# Mutations in a minibinder against a Sphingobium KfrA domain

The target was the KfrA N-terminal DNA-binding domain-containing protein from Sphingobium.

Target sequence: MTPVMLARLCAASDFVLDEIRKATPAEEIIAALVADHRATFRRGDPTVLRVAGVSASCTHDAGSYLLDRWRANAVNKIVMEKANG

Starting binder sequence: KKYLVVLQPLGKGRFEVFVFEITKDGKLTPASDDLKEELKKALEKAGVDSSSIDDPKKVAEAIRKVLLGDKSASIKPAKEPLTISDNASFYYID

The predicted pose of the binder on its target:
């Protein structure tokens, strides 16, 4: 992962954390990721959220569950890149 | 076996748990989701919430039960925030 992409991933992850702490509805957070963090969000079977090279998918709950899965994947990636890089 | 445990407070008593295994060459790999969930439950049973993730006595009890069994190991708070928040708590288990 390039330094630029890692910085974008960190910024998106930080944004999501701040919004979760504010109890912002998951749908608003996803919309802001699309608008401000170059996310792609596609409803379907599965529904997919992709931000800064990290994705998550679900077949049912496209709101907070999908966002939580994306953030978990993002944090795992960030920690591994910073520690192993 | 060595681990890094990250506890991220989410406010209102809530927190997240991330667990990484540390390989012999010092690299991190994410632990299984089952292990992460088991540790989260043990932390909650030990009385850990978002305001006490930095209490090593409570956290150590849960870490020993889930990651170490009855083994005697060093559990030390760490100062290296590998994520976004200054208020996350890090524990190295050796």
């Amino acid at each position: 992962m390039t330094p630029v992409m890692l910085a974008r991933l960190c910024a998106a992850s930080d944004f999501v954390l701040d919004e979760i702490r504010k109890a912002t509805p998951a749908e608003e957070i996803i919309a802001a990721l699309v608008a401000d963090h170059r996310a792609t969000f596609r409803r379907g079977d599965p529904t997919v959220l992709r931000v800064a090279g990290v994705s998550a998918s679900c077949t049912h709950d496209a709101g907070s569950y999908l966002l939580d899965r994306w953030r978990a994947n993002a944090v795992n990636k960030i920690v591994m890149e910073k520690a192993n890089g | 076996k060595k681990y890094l445990v990250v506890l991220q407070p989410l406010g209102k008593g809530r927190f997240e748990v991330f667990v990484f295994e540390i390989t012999k060459d010092g690299k991190l790999t994410p632990a299984s989701d089952d292990l992460k969930e088991e540790l989260k439950k043990a932390l909650e049973k030990a009385g850990v919430d978002s305001s006490s993730i930095d209490d090593p006595k409570k956290v150590a009890e849960a870490i020993r039960k889930v990651l170490l069994g009855d083994k005697s190991a060093s559990i030390k708070p760490a100062k290296e925030p590998l994520t976004i928040s200054d208020n996350a708590s890090f524990y190295y288990i050796d």

Every structure and outcome described here was computed, and none was measured.

1. F18I/F20Y caused the modelled interface to deteriorate sharply relative to the template (the best design so far, here the starting binder). In the binder's second strand, F18 had rested against target A72 and V75, and F20 against target N76 and V79. The mutant could not be placed reliably on the target. Replacing one ring with a branched side chain and adding a hydroxyl to the other may have spoiled the fit to this helix, but the effects could not be separated.

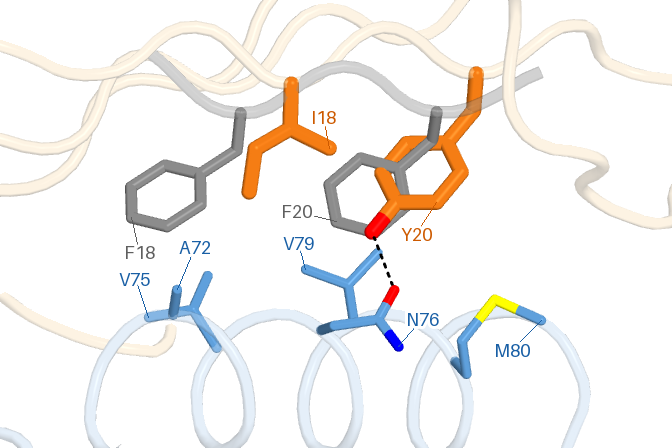
F18I/F20Y near target A72, V75, N76, V79 and M80, with old side chains in gray, new ones in orange and target residues in blue. Throughout, dashed lines are the polar contacts of just the one model drawn; the text follows the consensus of the predictions, so the two can differ.

2. With R14P/E16P, the modelled interface deteriorated. Binder R14 had grazed target I20, and binder E16 had formed a salt bridge with target R71. Neither proline kept a consistent contact, although binder Q8 gained a hydrogen bond to R71 and binder F20 reached target M80. Both mutations lay in the second strand, where proline, lacking an amide hydrogen, may have disturbed strand pairing in addition to removing the charge pair.

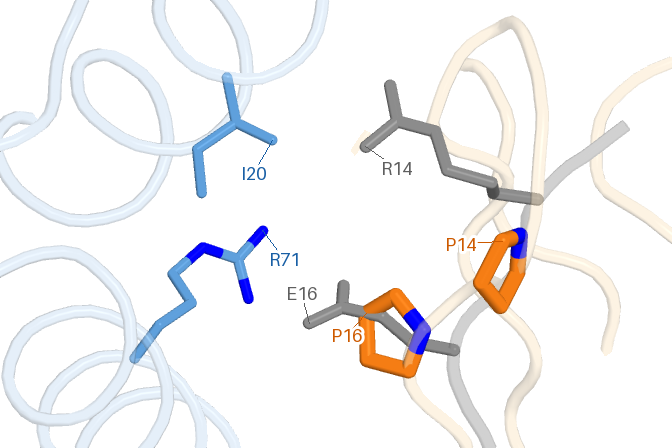
R14P/E16P with target I20 and R71.

3. K12Q left the modelled interface essentially unchanged. The lysine, in a binder loop, had made no persistent contact, whereas the glutamine formed a hydrogen bond to the backbone of target R21. A bond from a flexible, exposed side chain may gain little over bonding to water. The mutation was not retained.

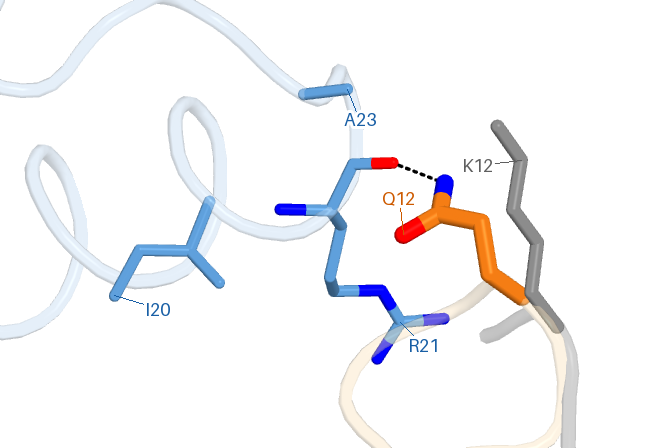
K12Q beside target I20, R21 and A23.

4. Q8E/P30V improved the modelled interface, and this mutant became the template. In the binder's first strand, E8 kept the glutamine's contact with target L17 and added a salt bridge to target R71, while binder E16 lost its own bridge to that arginine. In the third strand, V30 lay against target N76 and M80, as the proline had. Position 8 may have been the better place for an acid, and valine generally suits a strand better than proline, but neither mutation was tested alone.

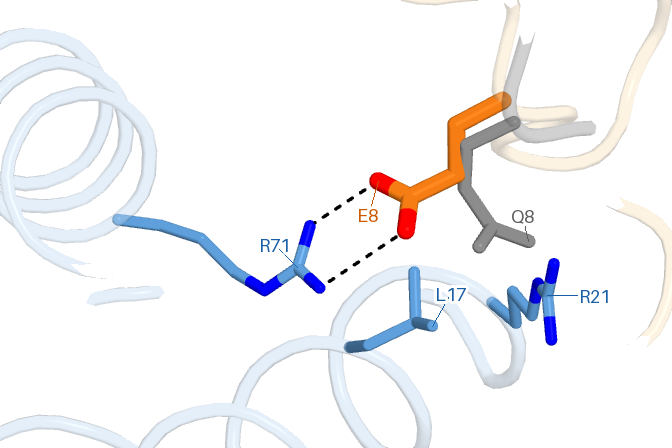
Q8E with target L17, R21 and R71.

5. K12Q, made on the new template, produced no appreciable change in the modelled interface. Binder K12 had only brushed target A23, and the glutamine again bonded to the backbone of target R21. Elsewhere, a hydrogen bond between binder T83 and target K82 was lost. The exchange of polar contacts brought no net benefit, and the template was kept.

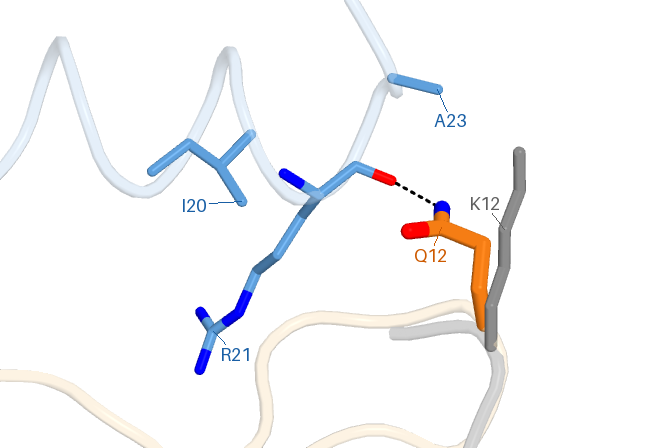
K12Q near target I20, R21 and A23.

6. After L10T, the modelled interface was about as good as before. The leucine, in the binder's first strand, had sat against target I20, while the smaller, more polar threonine made only glancing contact with target L17, I20 and R21. This hydrophobic contact therefore appeared to contribute little. L10 remained in the template.

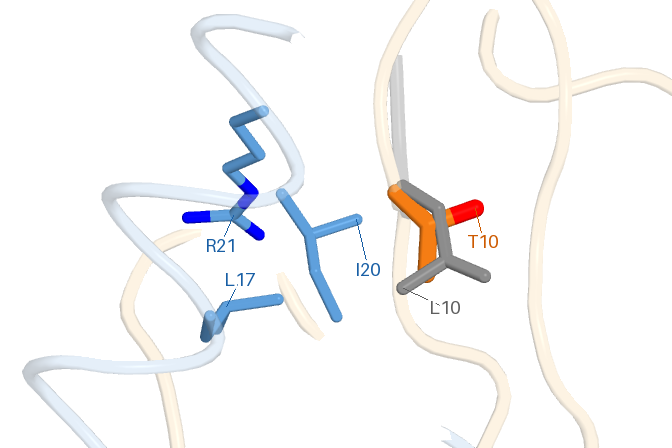
L10T with target L17, I20 and R21.

7. F20L led to a large deterioration of the modelled interface. Binder F20 had spanned target N76, V79 and M80, whereas the leucine reached only V79. Because this was a single mutation, it showed that hydrophobic character alone was insufficient here. The broad, flat ring was probably needed to cover neighboring turns of the target helix.

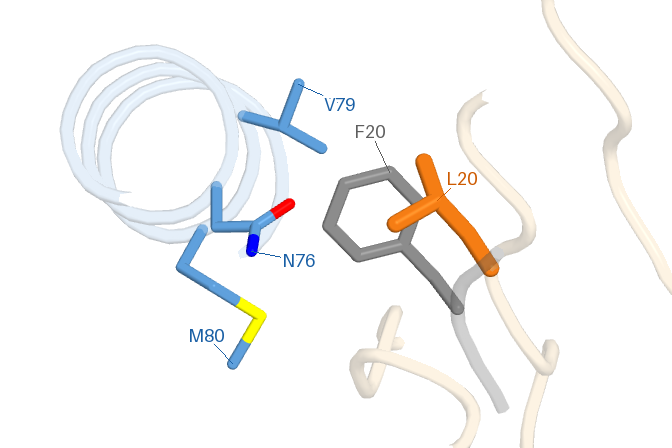
F20L against target N76, V79 and M80.

8. The E8Q/Y92E mutant had a modelled interface that deteriorated relative to the template. Binder Q8 still touched target L17 but gave up the salt bridge to target R71, which returned to binder E16. Position 92, in the binder's fifth strand, had no stable target contact as either tyrosine or glutamate. The result was consistent with a preference for an acid at position 8, although an effect of Y92E on the binder's own fold could not be excluded.

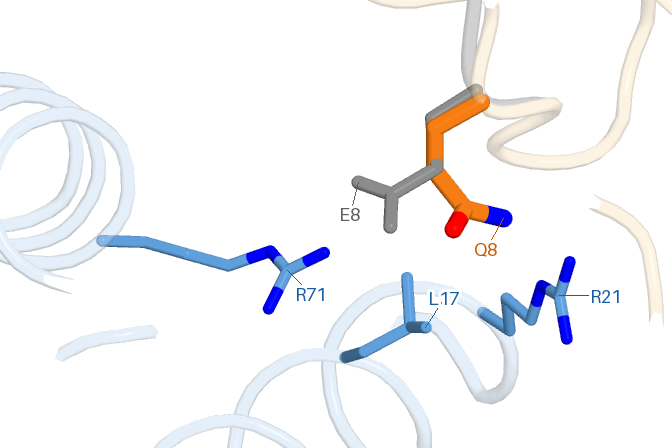
E8Q with target L17, R21 and R71.

9. Under F20N, the modelled interface deteriorated severely. The binder's phenylalanine had covered target N76, V79 and M80, and with asparagine in its place no dependable binding arrangement was predicted. A short, polar side chain is poorly suited to burying valine and methionine. Together with F20L, this suggested that position 20 needed both size and a nonpolar surface.

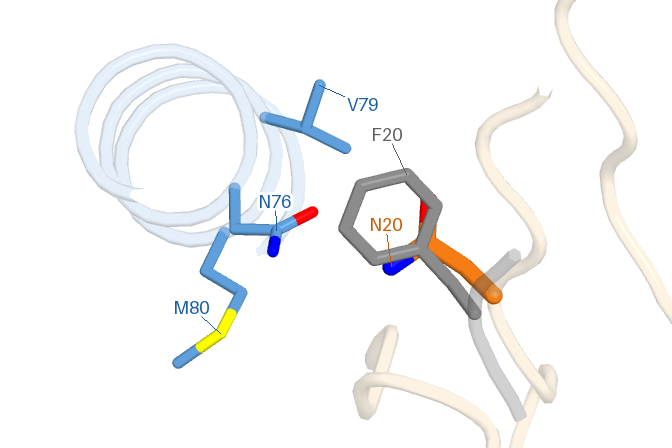
F20N near target N76, V79 and M80.

10. E8R/K36H made the modelled interface deteriorate. Binder R8 preserved the contact with target L17, but it put a positive charge close to target R71 where there had been a salt bridge, and binder E16 again paired with R71. In the binder's first helix, K36 had lightly touched target A72, while the histidine made no lasting contact. Repulsion between the arginines was a plausible cause, though K36H may also have contributed.

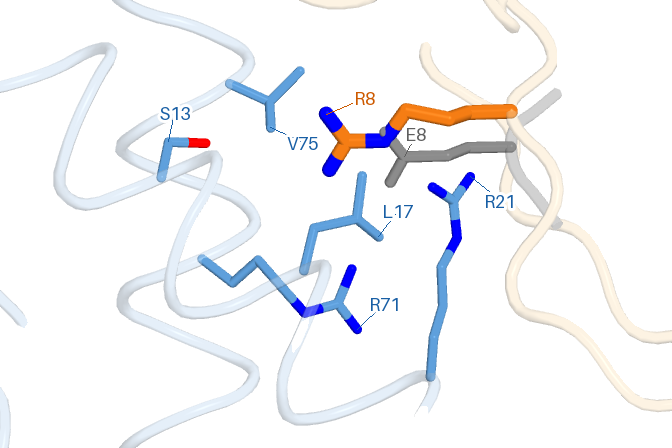
E8R among target S13, L17, R21, R71 and V75.

11. With F18N, the modelled interface held roughly steady. Binder F18 had lain against target A72 and V75. The asparagine kept the V75 contact and formed hydrogen bonds to target N76 and the backbone of A72. Binder R14 also gained a salt bridge to target D68 and binder E16 settled against A72, while binder T83 lost a hydrogen bond to target K82. The new contacts apparently compensated for the missing ring, so position 18 tolerated a substitution that position 20 had not. The template retained F18.

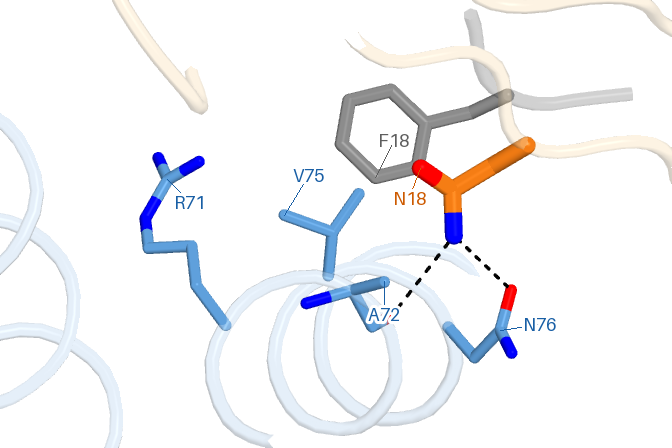
F18N with target R71, A72, V75 and N76.

12. P81K/T83G gave an improved modelled interface and was carried forward as the template. Both positions lay in a binder loop, and neither proline nor lysine at 81 engaged the target consistently. Binder T83 had hydrogen-bonded to target K82, including through the backbone, whereas G83 only skimmed target I78 and K82. Farther along, binder N87 gained a hydrogen bond to target R21. Removing a proline and introducing a glycine may have let the loop settle differently, but the gain could not be assigned to either mutation.

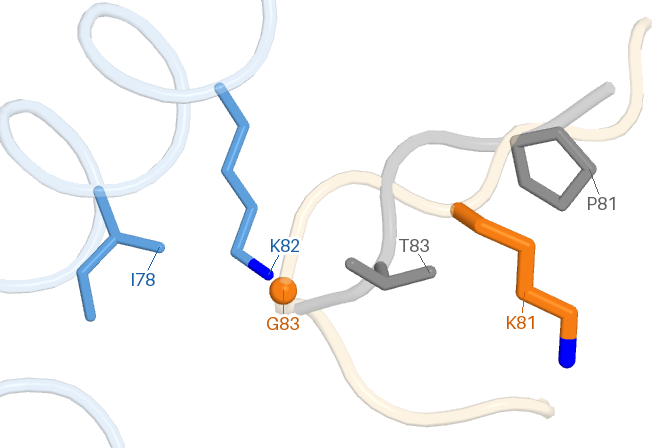
P81K/T83G near target I78 and K82.

13. On introduction of K36E, the modelled interface deteriorated. The lysine in the binder's first helix had made marginal contact with target A72, and the glutamate made similarly marginal contact with target N76. Binder R14 lost a hydrogen bond to the backbone of target I20. These small shifts did not clearly explain the result, though K36H had also been part of an unfavorable mutant.

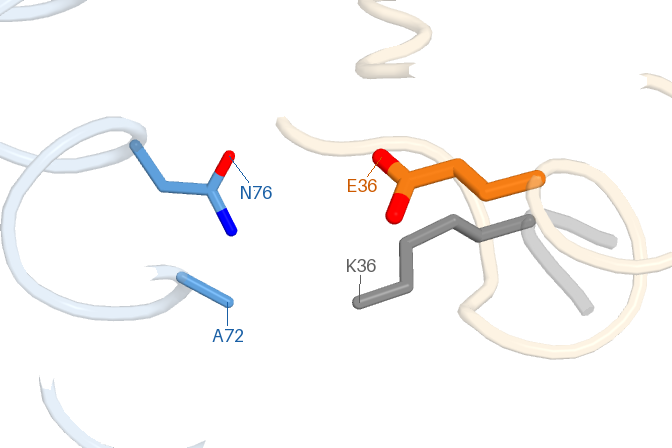
K36E with target A72 and N76.

14. K27L made no real difference to the modelled interface. In the binder's third strand, leucine leaned against target N84 just as lysine had, while binder I84 lost its contact with target V79. The N84 contact apparently did not require a positive charge and could be supplied by a hydrocarbon side chain. The mutation was not adopted.

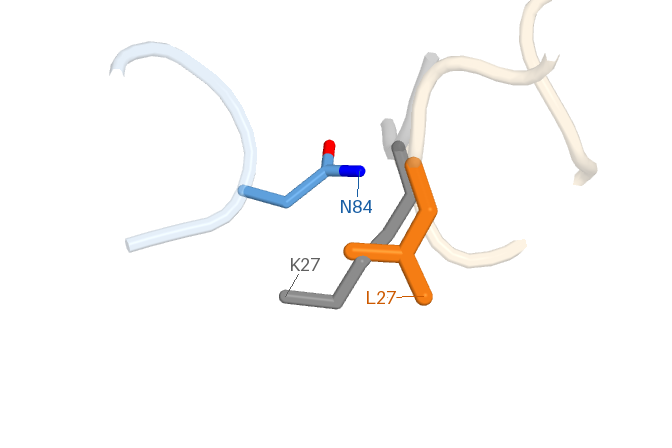
K27L beside target N84.

15. N87D improved the modelled interface and was added to the template. In the binder loop, the hydrogen bond from N87 to target R21 became a salt bridge from D87. Aspartate is nearly the same size and shape as asparagine, so this single mutation pointed to charge complementarity with the arginine as the likely source of the gain.

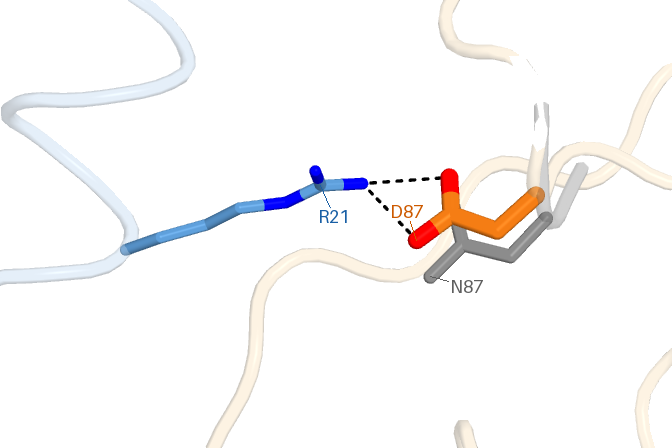
N87D with target R21.

16. For L28M/L82F, the modelled interface deteriorated. In the binder's third strand, M28 kept the leucine's contact with target A83 and its backbone hydrogen bond to target N84. In the loop, binder F82 touched target V79, K82 and A83, as L82 had. Binder S85, however, lost its hydrogen bond to target R21. The bulkier ring may have shifted the loop, or methionine may have fitted less snugly, but the largely unchanged contacts did not establish a cause.

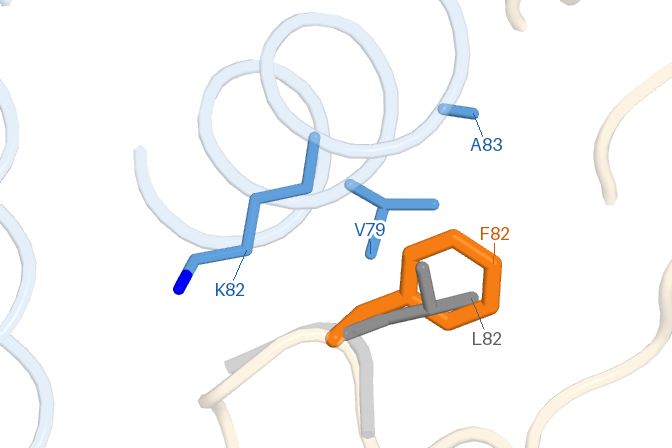
L82F against target V79, K82 and A83.

17. S85A/Y92L neither improved nor worsened the modelled interface to any notable degree. Binder S85, in the loop, had hydrogen-bonded to target R21, while alanine, lacking the hydroxyl, only grazed target L17 and R21. Position 92 again had no regular contact with the target. The serine's bond thus seemed dispensable, perhaps because binder D87 already engaged R21, and its loss was unlikely to account for the preceding result on its own. The template stayed the same.

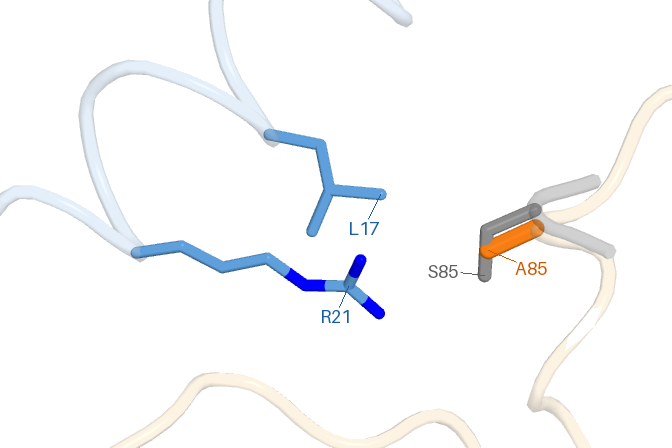
S85A near target L17 and R21.

18. E8K/L82V was followed by a marked deterioration of the modelled interface. Binder K8 only brushed target L17 and R71, giving up both the glutamate's close packing and its salt bridge. Binder V82 still met target V79, K82 and A83, but in the same loop I84 lost contact with target V75 and S85 lost its bond to target R21. Binder E16 paired with R71 and binder K27 bonded to the backbone of target N84, without making up the deficit. The reversed charge and the shorter loop side chain could both have contributed.

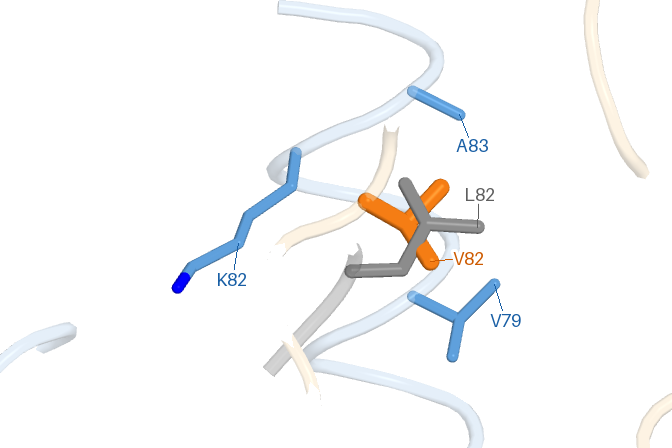
L82V with target V79, K82 and A83.

19. With K12Q/V19I, the modelled interface was much the same as the template's. Binder Q12 once more exchanged a faint contact with target A23 for a hydrogen bond to the backbone of target R21. Position 19, in the binder's second strand, had no sustained target contact as valine or isoleucine. K12Q had thus formed the same bond in each background without a discernible benefit, and neither mutation was kept.

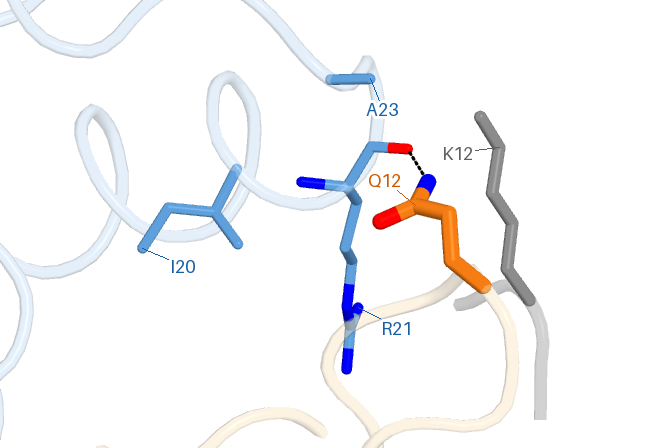
K12Q alongside target I20, R21 and A23.

The best design overall was mutant 15, which carried Q8E/P30V/P81K/T83G/N87D. Its modelled interface was greatly improved over that of the starting binder and was predicted with confidence.

Final binder sequence: KKYLVVLEPLGKGRFEVFVFEITKDGKLTVASDDLKEELKKALEKAGVDSSSIDDPKKVAEAIRKVLLGDKSASIKPAKEKLGISDDASFYYID

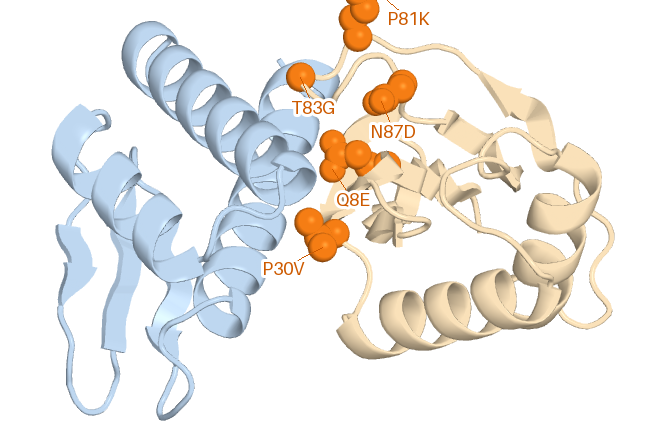
The final complex, with the target in pale blue, the binder in pale orange and side chains that differ from the starting design as orange spheres.

Taken together, the predictions favored a binder that covered the target helix from V75 to N84 with nonpolar side chains. The clearest requirement was phenylalanine at binder position 20, over target N76, V79 and M80, where leucine and asparagine were each strongly disfavored. Around it, binder F18 met target V75, V30 met N76 and M80, L28 met A83 and bonded through its backbone to N84, L82 met V79, K82 and A83, and I84 met V75 and V79. Leucine appeared the safest choice at binder positions 28 and 82, although their replacements were tested only in combination with other mutations.

The predictions also favored acidic side chains facing the target's arginines: aspartate at binder position 87 for R21, which a single mutation supported, and glutamate at position 8 for R71, which only paired mutations supported. Binder P9 and S85 made further hydrogen bonds to R21, and the loop was favored with K81 and G83 together. The tested changes at binder positions 10, 12, 27 and 85 mattered little, as did asparagine at 18. The features to avoid, on these predictions, were a smaller or polar side chain at binder position 20, a neutral or positive one at 8, glutamate in place of K36, and the pair of prolines at 14 and 16 in the second strand.